# Reshaping a minibinder against a stress-response A/B barrel protein

A proline at the start of a helix, just after a histidine, presents its nonpolar ring at the centre of this site. It belongs to the target, a stress-response A/B barrel domain-containing protein from Burkholderiales.

Target sequence: MTIRHVVLWRLHQPTEAERFAQELRSCAGIVPGMLGFEVAARSAHIDGSADVCLIASFADEAALRAYEQHPLHRRVSAALAPVRRERHAMDFEVPA

Starting 93-residue minibinder: MKKKKSKKEKEAEKLIKELKEWQKRVDKLYMIYFQEKESMSKEELREILDVLKKALKYAEELLKFDVEDKRLLYKLIEAYRDMLEEIIKFIEK

Modelled complex:
Amino acid sequence: MTIRHVVLWRLHQPTEAERFAQELRSCAGIVPGMLGFEVAARSAHIDGSADVCLIASFADEAALRAYEQHPLHRRVSAALAPVRRERHAMDFEVPA
Amino acid sequence: MKKKKSKKEKEAEKLIKELKEWQKRVDKLYMIYFQEKESMSKEELREILDVLKKALKYAEELLKFDVEDKRLLYKLIEAYRDMLEEIIKFIEK
Repeated sequence: MTIRHVVLWRLHQPTEAERFAQELRSCAGIVPGMLGFEVAARSAHIDGSADVCLIASFADEAALRAYEQHPLHRRVSAALAPVRRERHAMDFEVPA
Repeated sequence: MKKKKSKKEKEAEKLIKELKEWQKRVDKLYMIYFQEKESMSKEELREILDVLKKALKYAEELLKFDVEDKRLLYKLIEAYRDMLEEIIKFIEK
């Protein structure tokens, strides 16, 4: 069973979405069990309620926890906290 | 594009390649530490510190060049220092 990690953010300033996404991309591949890592800012010409989306896949819960506790992830998350207005996340199991 | 690269640009590219290889080693070893630290010997823990110190050295050397996105490089350096401090404290407890 793999774990899908999905996060949607709304930002205080939506124009910062591409920079926000770039910061998140620095976390790609930081744990061995990360199977997929996609980050996108909302396309300006496509309507939507969220500004940034992350979709990641992990081999198991241990890989997800290692990602969440990784010092780079924590530093990036701390730097991004003042920029985000809302964060909504869902983790769920999918067949491998 | 067949632009000739300067000596400094070639040196920076070499450092980026070295850093990427050491990052892969750090990421593997830190995952093992995160999962198994209670069963690891002090010798095994010190080996992780050595790998971290080398990766940190390459990242710090890369700061001397005009590289794109230095902000992310600083965050990587800070993260590696966090890992060093964490593991040292764990060894010394």

All structures and binding outcomes here were computed predictions, not measurements.

Binder helix 1 lay across target Ile30, Pro32 and Ala66, while helix 3 reached target Glu23 and Arg75. Both helices touched target His70 and the central Pro71.

## 1. Asp27→Glu + Gln35→Glu + Lys75→Arg + Ala79→Val

This variant lost much of the starting design's predicted affinity. Binder Asp27 had rested on target Ile30, Gln35 had grazed Ala62, Lys75 had paired with Glu23, and Ala79 had nestled against Pro71 and Leu72. No reliable pose remained. Valine may have crowded the alanine's niche, but no edit was isolated.

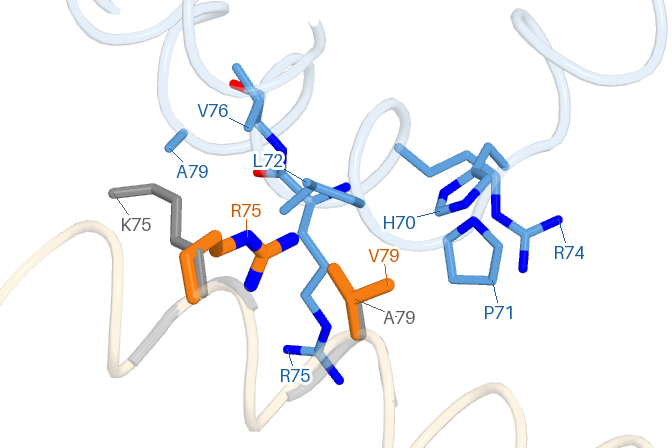
Lys75→Arg + Ala79→Val overlaid on the starting pose near target Pro71, Leu72 and Arg75, with old side chains gray, new ones orange and target residues blue. The close-ups each come from a single predicted structure, whose polar contacts are dashed; a bond that most other predictions lack is treated as absent in the text.

## 2. Tyr30→Trp

Once Tyr30→Trp was made, the modelled interaction was strengthened, and this candidate became the current lead. Both rings lay against target His70 and Pro71, so the larger indole probably covered the same patch more fully. Binder Glu86 also gained a salt bridge to target Arg74.

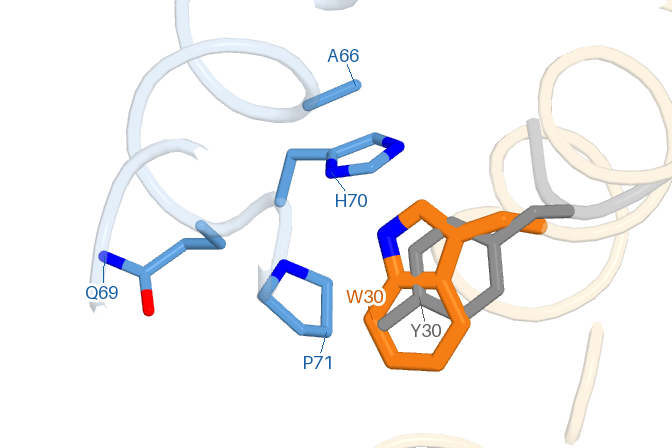
Tyr30→Trp beside target Gln69, His70 and Pro71.

## 3. Asp27→Asn + Ile88→Thr

When these edits were introduced, predicted binding held steady, and neither was adopted. Binder Asn27 kept aspartate's contact with target Ile30 and hydrogen bond to His70, adding another to the Gly29 backbone. Binder Lys28 settled against target Pro32, while position 88 stayed off the interface. The charge at binder position 27 appeared dispensable.

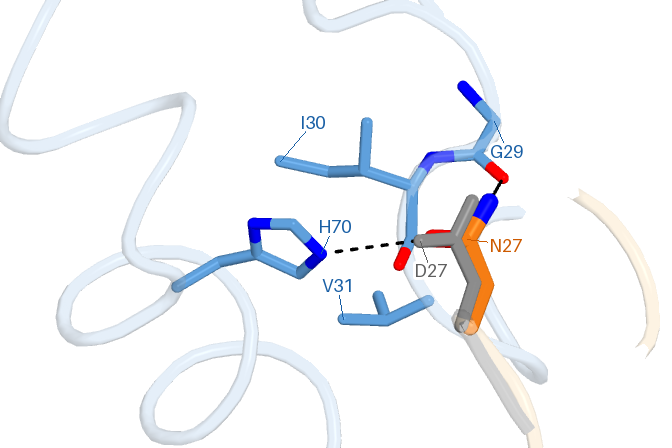
Asp27→Asn beside target Gly29, Ile30 and His70.

## 4. Phe34→Val + Leu72→Ile + Leu76→Ile + Ala79→Val

This variant suffered a large loss of predicted affinity. Binder Phe34 had covered target Arg65, Ala66 and Gln69, and binder Leu72 had touched target Glu23 and Ser26. Binder Leu76 and Ala79 had bordered target Leu72. The complex became uncertain, perhaps because four β-branched residues suited the helices poorly.

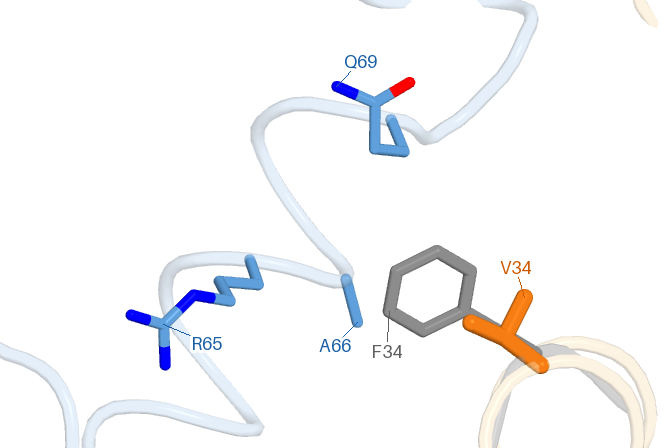
Phe34→Val overlaid on the lead's pose near target Arg65, Ala66 and Gln69.

## 5. Asp27→Phe + Met31→Trp + Lys75→Leu + Ala79→Ile

With these edits made, the computed interaction was severely undermined. Binder Met31 had fitted against target Pro32, Ala63 and Ala66. Three positions grew bulkier, and the polar links to target His70 and Glu23 were removed. Either change could explain why no convincing arrangement emerged.

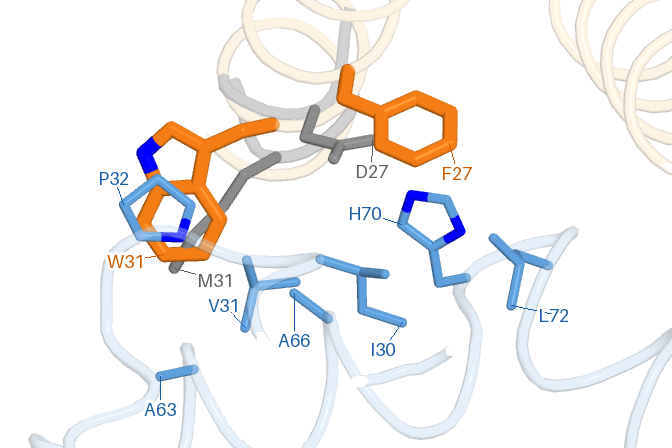
Met31→Trp + Asp27→Phe near target Ile30, Pro32, Ala66 and His70.

## 6. Asp82→Val

When Asp82→Val entered the current lead, predicted binding declined sharply. Binder Asp82 had formed a salt bridge with target Arg75, and the valine variant could not be placed reliably. The charge pair probably mattered, although valine's low helix propensity may have contributed.

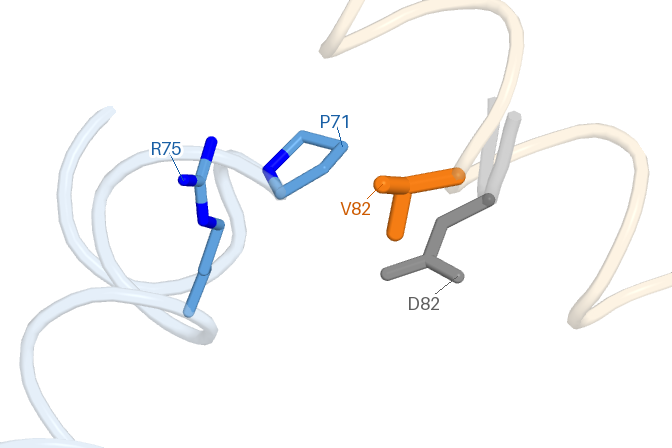
Asp82→Val beside target Pro71 and Arg75.

## 7. Asp27→Ser + Met31→Val + Phe34→Asp + Lys75→Phe

This variant lost predicted affinity heavily and had no dependable pose. Three helix 1 side chains shrank, plausibly uncovering target Ile30, Pro32 and Ala66. Binder Phe75 also could not replace lysine's salt bridge to target Glu23.

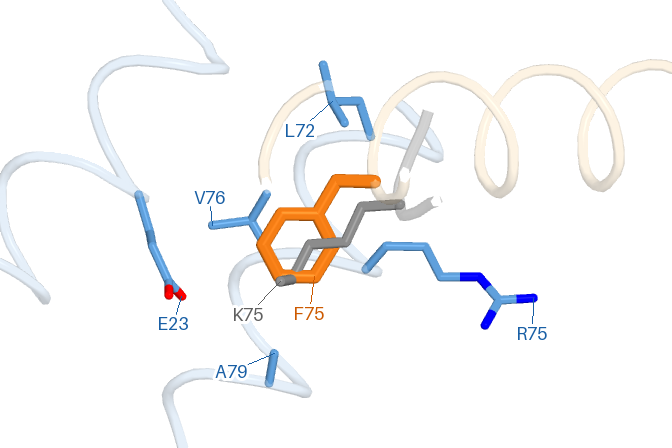
Lys75→Phe among target Glu23, Arg75, Val76 and Ala79.

## 8. Phe34→Leu + Glu86→Leu

Once both leucines were in place, the modelled interaction was greatly weakened, leaving the pose unresolved. Binder Leu34 remained hydrophobic but lacked the flat ring that had covered target Ala66, while binder Leu86 could not pair with target Arg74. Either loss might have been responsible.

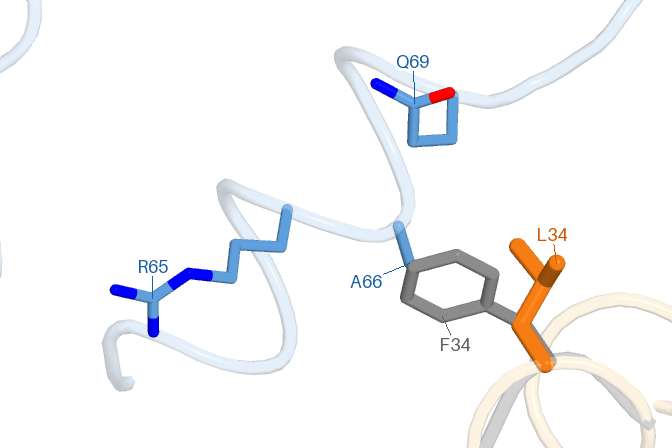
Phe34→Leu overlaid on the lead's pose near target Arg65, Ala66 and Gln69.

## 9. Phe34→Arg

When Phe34→Arg was introduced alone, predicted binding fell steeply, with no credible pose. The edit replaced an aromatic ring with a positive charge beside target Arg65. The patch formed by target Arg65, Ala66 and Gln69 seemed to prefer a broad nonpolar partner, consistent with candidates 4, 7 and 8.

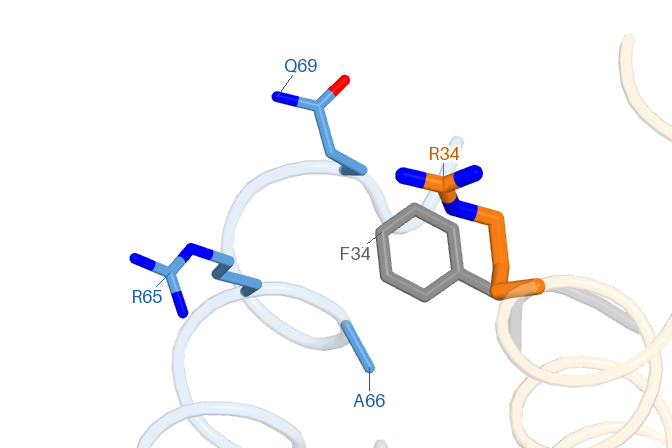
Phe34→Arg overlaid on the lead's pose near target Arg65, Ala66 and Gln69.

## 10. Trp30→Ser + Glu78→Asp

This variant gave up much of its predicted affinity and lacked a settled pose. Binder Ser30 was probably too small to cover target His70 and Pro71. Binder Asp78 kept its charge but may have been too short to lie along target Arg75 and pair with it, as glutamate had.

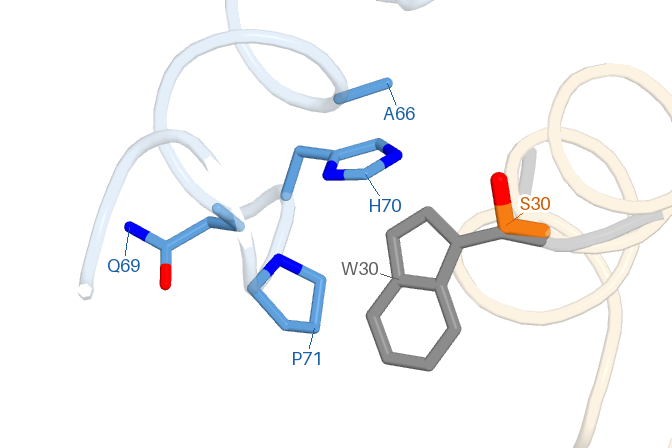
Trp30→Ser overlaid on the lead's pose near target His70 and Pro71.

## 11. Asp27→Asn + Met31→Tyr

Once these edits were made, the predicted interaction was greatly strengthened, and both joined the current lead. Binder Asn27 kept the contacts with target Ile30 and His70. Binder Tyr31 lay on target Pro32 and Ala66 without methionine's Ala63 contact, and binder Gln35 gained a hydrogen bond to the backbone of target Ala62. Since Asn27 had made little difference in candidate 3, tyrosine likely drove the gain, perhaps because aromatic rings fit well against proline.

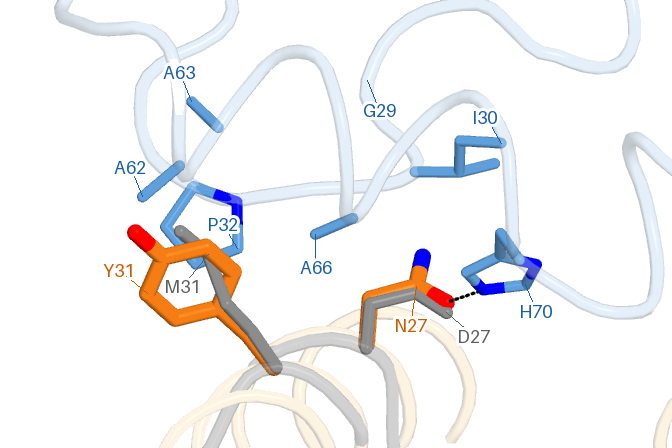
Met31→Tyr + Asp27→Asn near target Ile30, Pro32, Ala66 and His70.

## 12. Tyr31→Leu + Lys75→Arg + Glu78→Leu + Ala79→Ile

When this set was introduced, computed binding declined drastically, and the pose became unreliable. The binder lost its ring against target Pro32 and one salt bridge to target Arg75. Arginine preserved the charge facing target Glu23, but isoleucine may have crowded target Pro71 and Leu72.

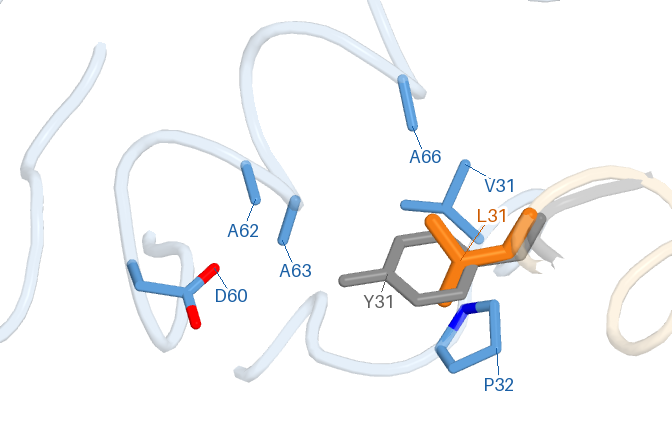
Tyr31→Leu overlaid on the lead's pose near target Pro32 and Ala66.

## 13. Lys75→Leu + Asp82→Asn

This variant lost a great deal of predicted affinity and could not be positioned with confidence. The edits removed salt bridges to target Glu23 and Arg75, respectively. Asparagine nearly matches aspartate in shape, so charge at binder position 82 was a suspect, as in candidate 6.

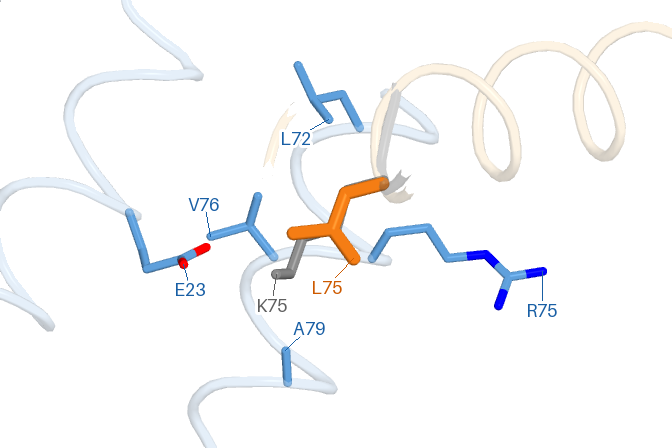
Lys75→Leu overlaid on the lead's pose near target Glu23, Arg75 and Val76.

## 14. Ile16→Ala + Met40→Leu + Leu72→Ser + Lys75→Leu

With these edits made, the modelled interaction was strengthened, and all four entered the current lead. Binder Leu75 traded lysine's salt bridge for wider packing against target Glu23, Arg75, Val76 and Ala79. Binder Ser72 hydrogen-bonded to target Glu23, possibly supplying the polar partner missing when Leu75 appeared in candidates 5 and 13. Binder Asp69 also came near that like-charged glutamate. Binder positions 16 and 40 made no lasting target contact, and no single edit could be credited.

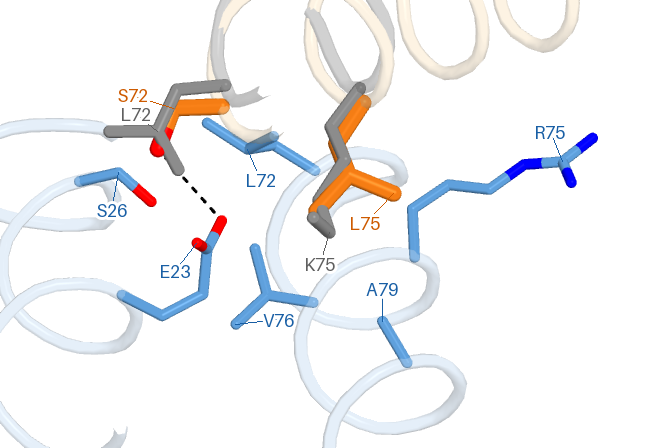
Lys75→Leu + Leu72→Ser near target Glu23, Ser26, Val76 and Ala79.

## 15. Trp30→Met + Phe34→Gln + Glu78→Trp + Asp82→Trp

When these edits were introduced, predicted binding dropped sharply, leaving no trustworthy pose. Helix 1 lost its rings against target Pro71 and Ala66, and helix 3 lost both acids facing target Arg75. The new tryptophans apparently could not compensate.

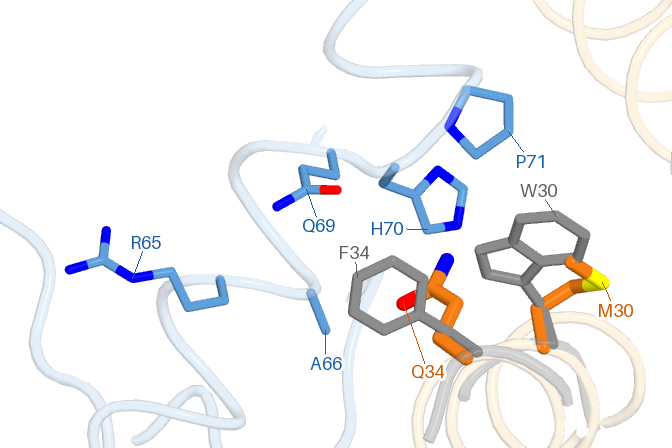
Phe34→Gln + Trp30→Met overlaid on the lead's pose near target Ala66, His70 and Pro71.

## 16. Lys28→Val

The Lys28→Val variant kept its predicted affinity and was not adopted. Both side chains only brushed target Pro32, suggesting a peripheral position.

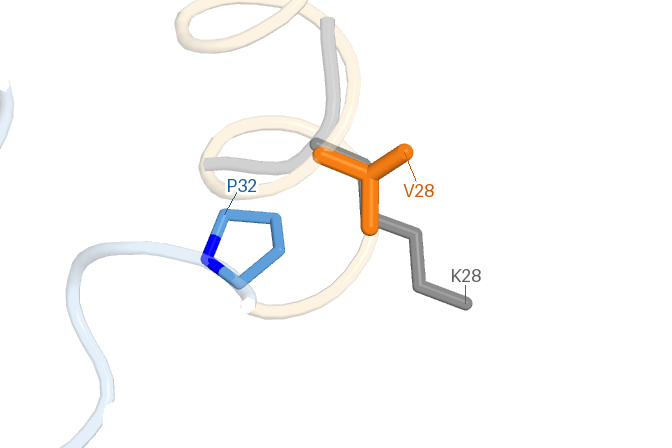
Lys28→Val beside target Pro32.

## The resulting design and the target's preferences

Candidate 14 was best overall, with a confidently modelled interface and far better predicted binding than the start. It carried Ile16→Ala + Asp27→Asn + Tyr30→Trp + Met31→Tyr + Met40→Leu + Leu72→Ser + Lys75→Leu.

Final sequence: MKKKKSKKEKEAEKLAKELKEWQKRVNKLWYIYFQEKESLSKEELREILDVLKKALKYAEELLKFDVEDKRSLYLLIEAYRDMLEEIIKFIEK

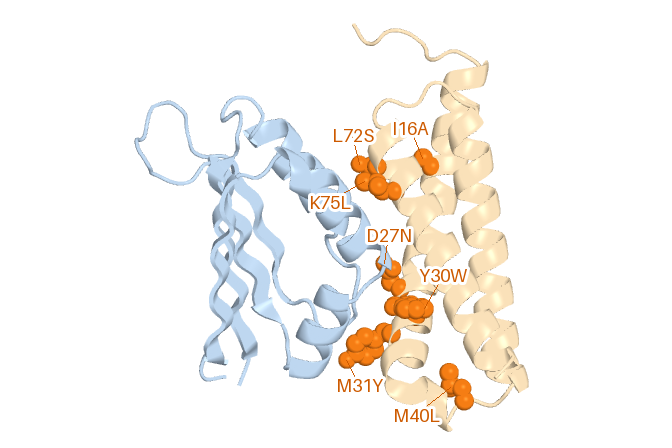
The final complex, with the target pale blue, the binder pale orange and side chains differing from the start as orange spheres.

The predictions favored three aromatics on binder helix 1: Trp30 against target His70 and Pro71, Tyr31 against Pro32 and Ala66, and Phe34 across Arg65, Ala66 and Gln69. On helix 3 they favored acidic Glu78 and Asp82 facing target Arg75, and nonpolar Leu75 together with a small hydrogen-bond donor, Ser72, near target Glu23.

They argued against arginine at binder position 34 and against removing the acid at 82. Smaller residues at binder positions 30, 31 and 34, and branched replacements for binder Ala79, were also disfavored, though only in combination with other edits.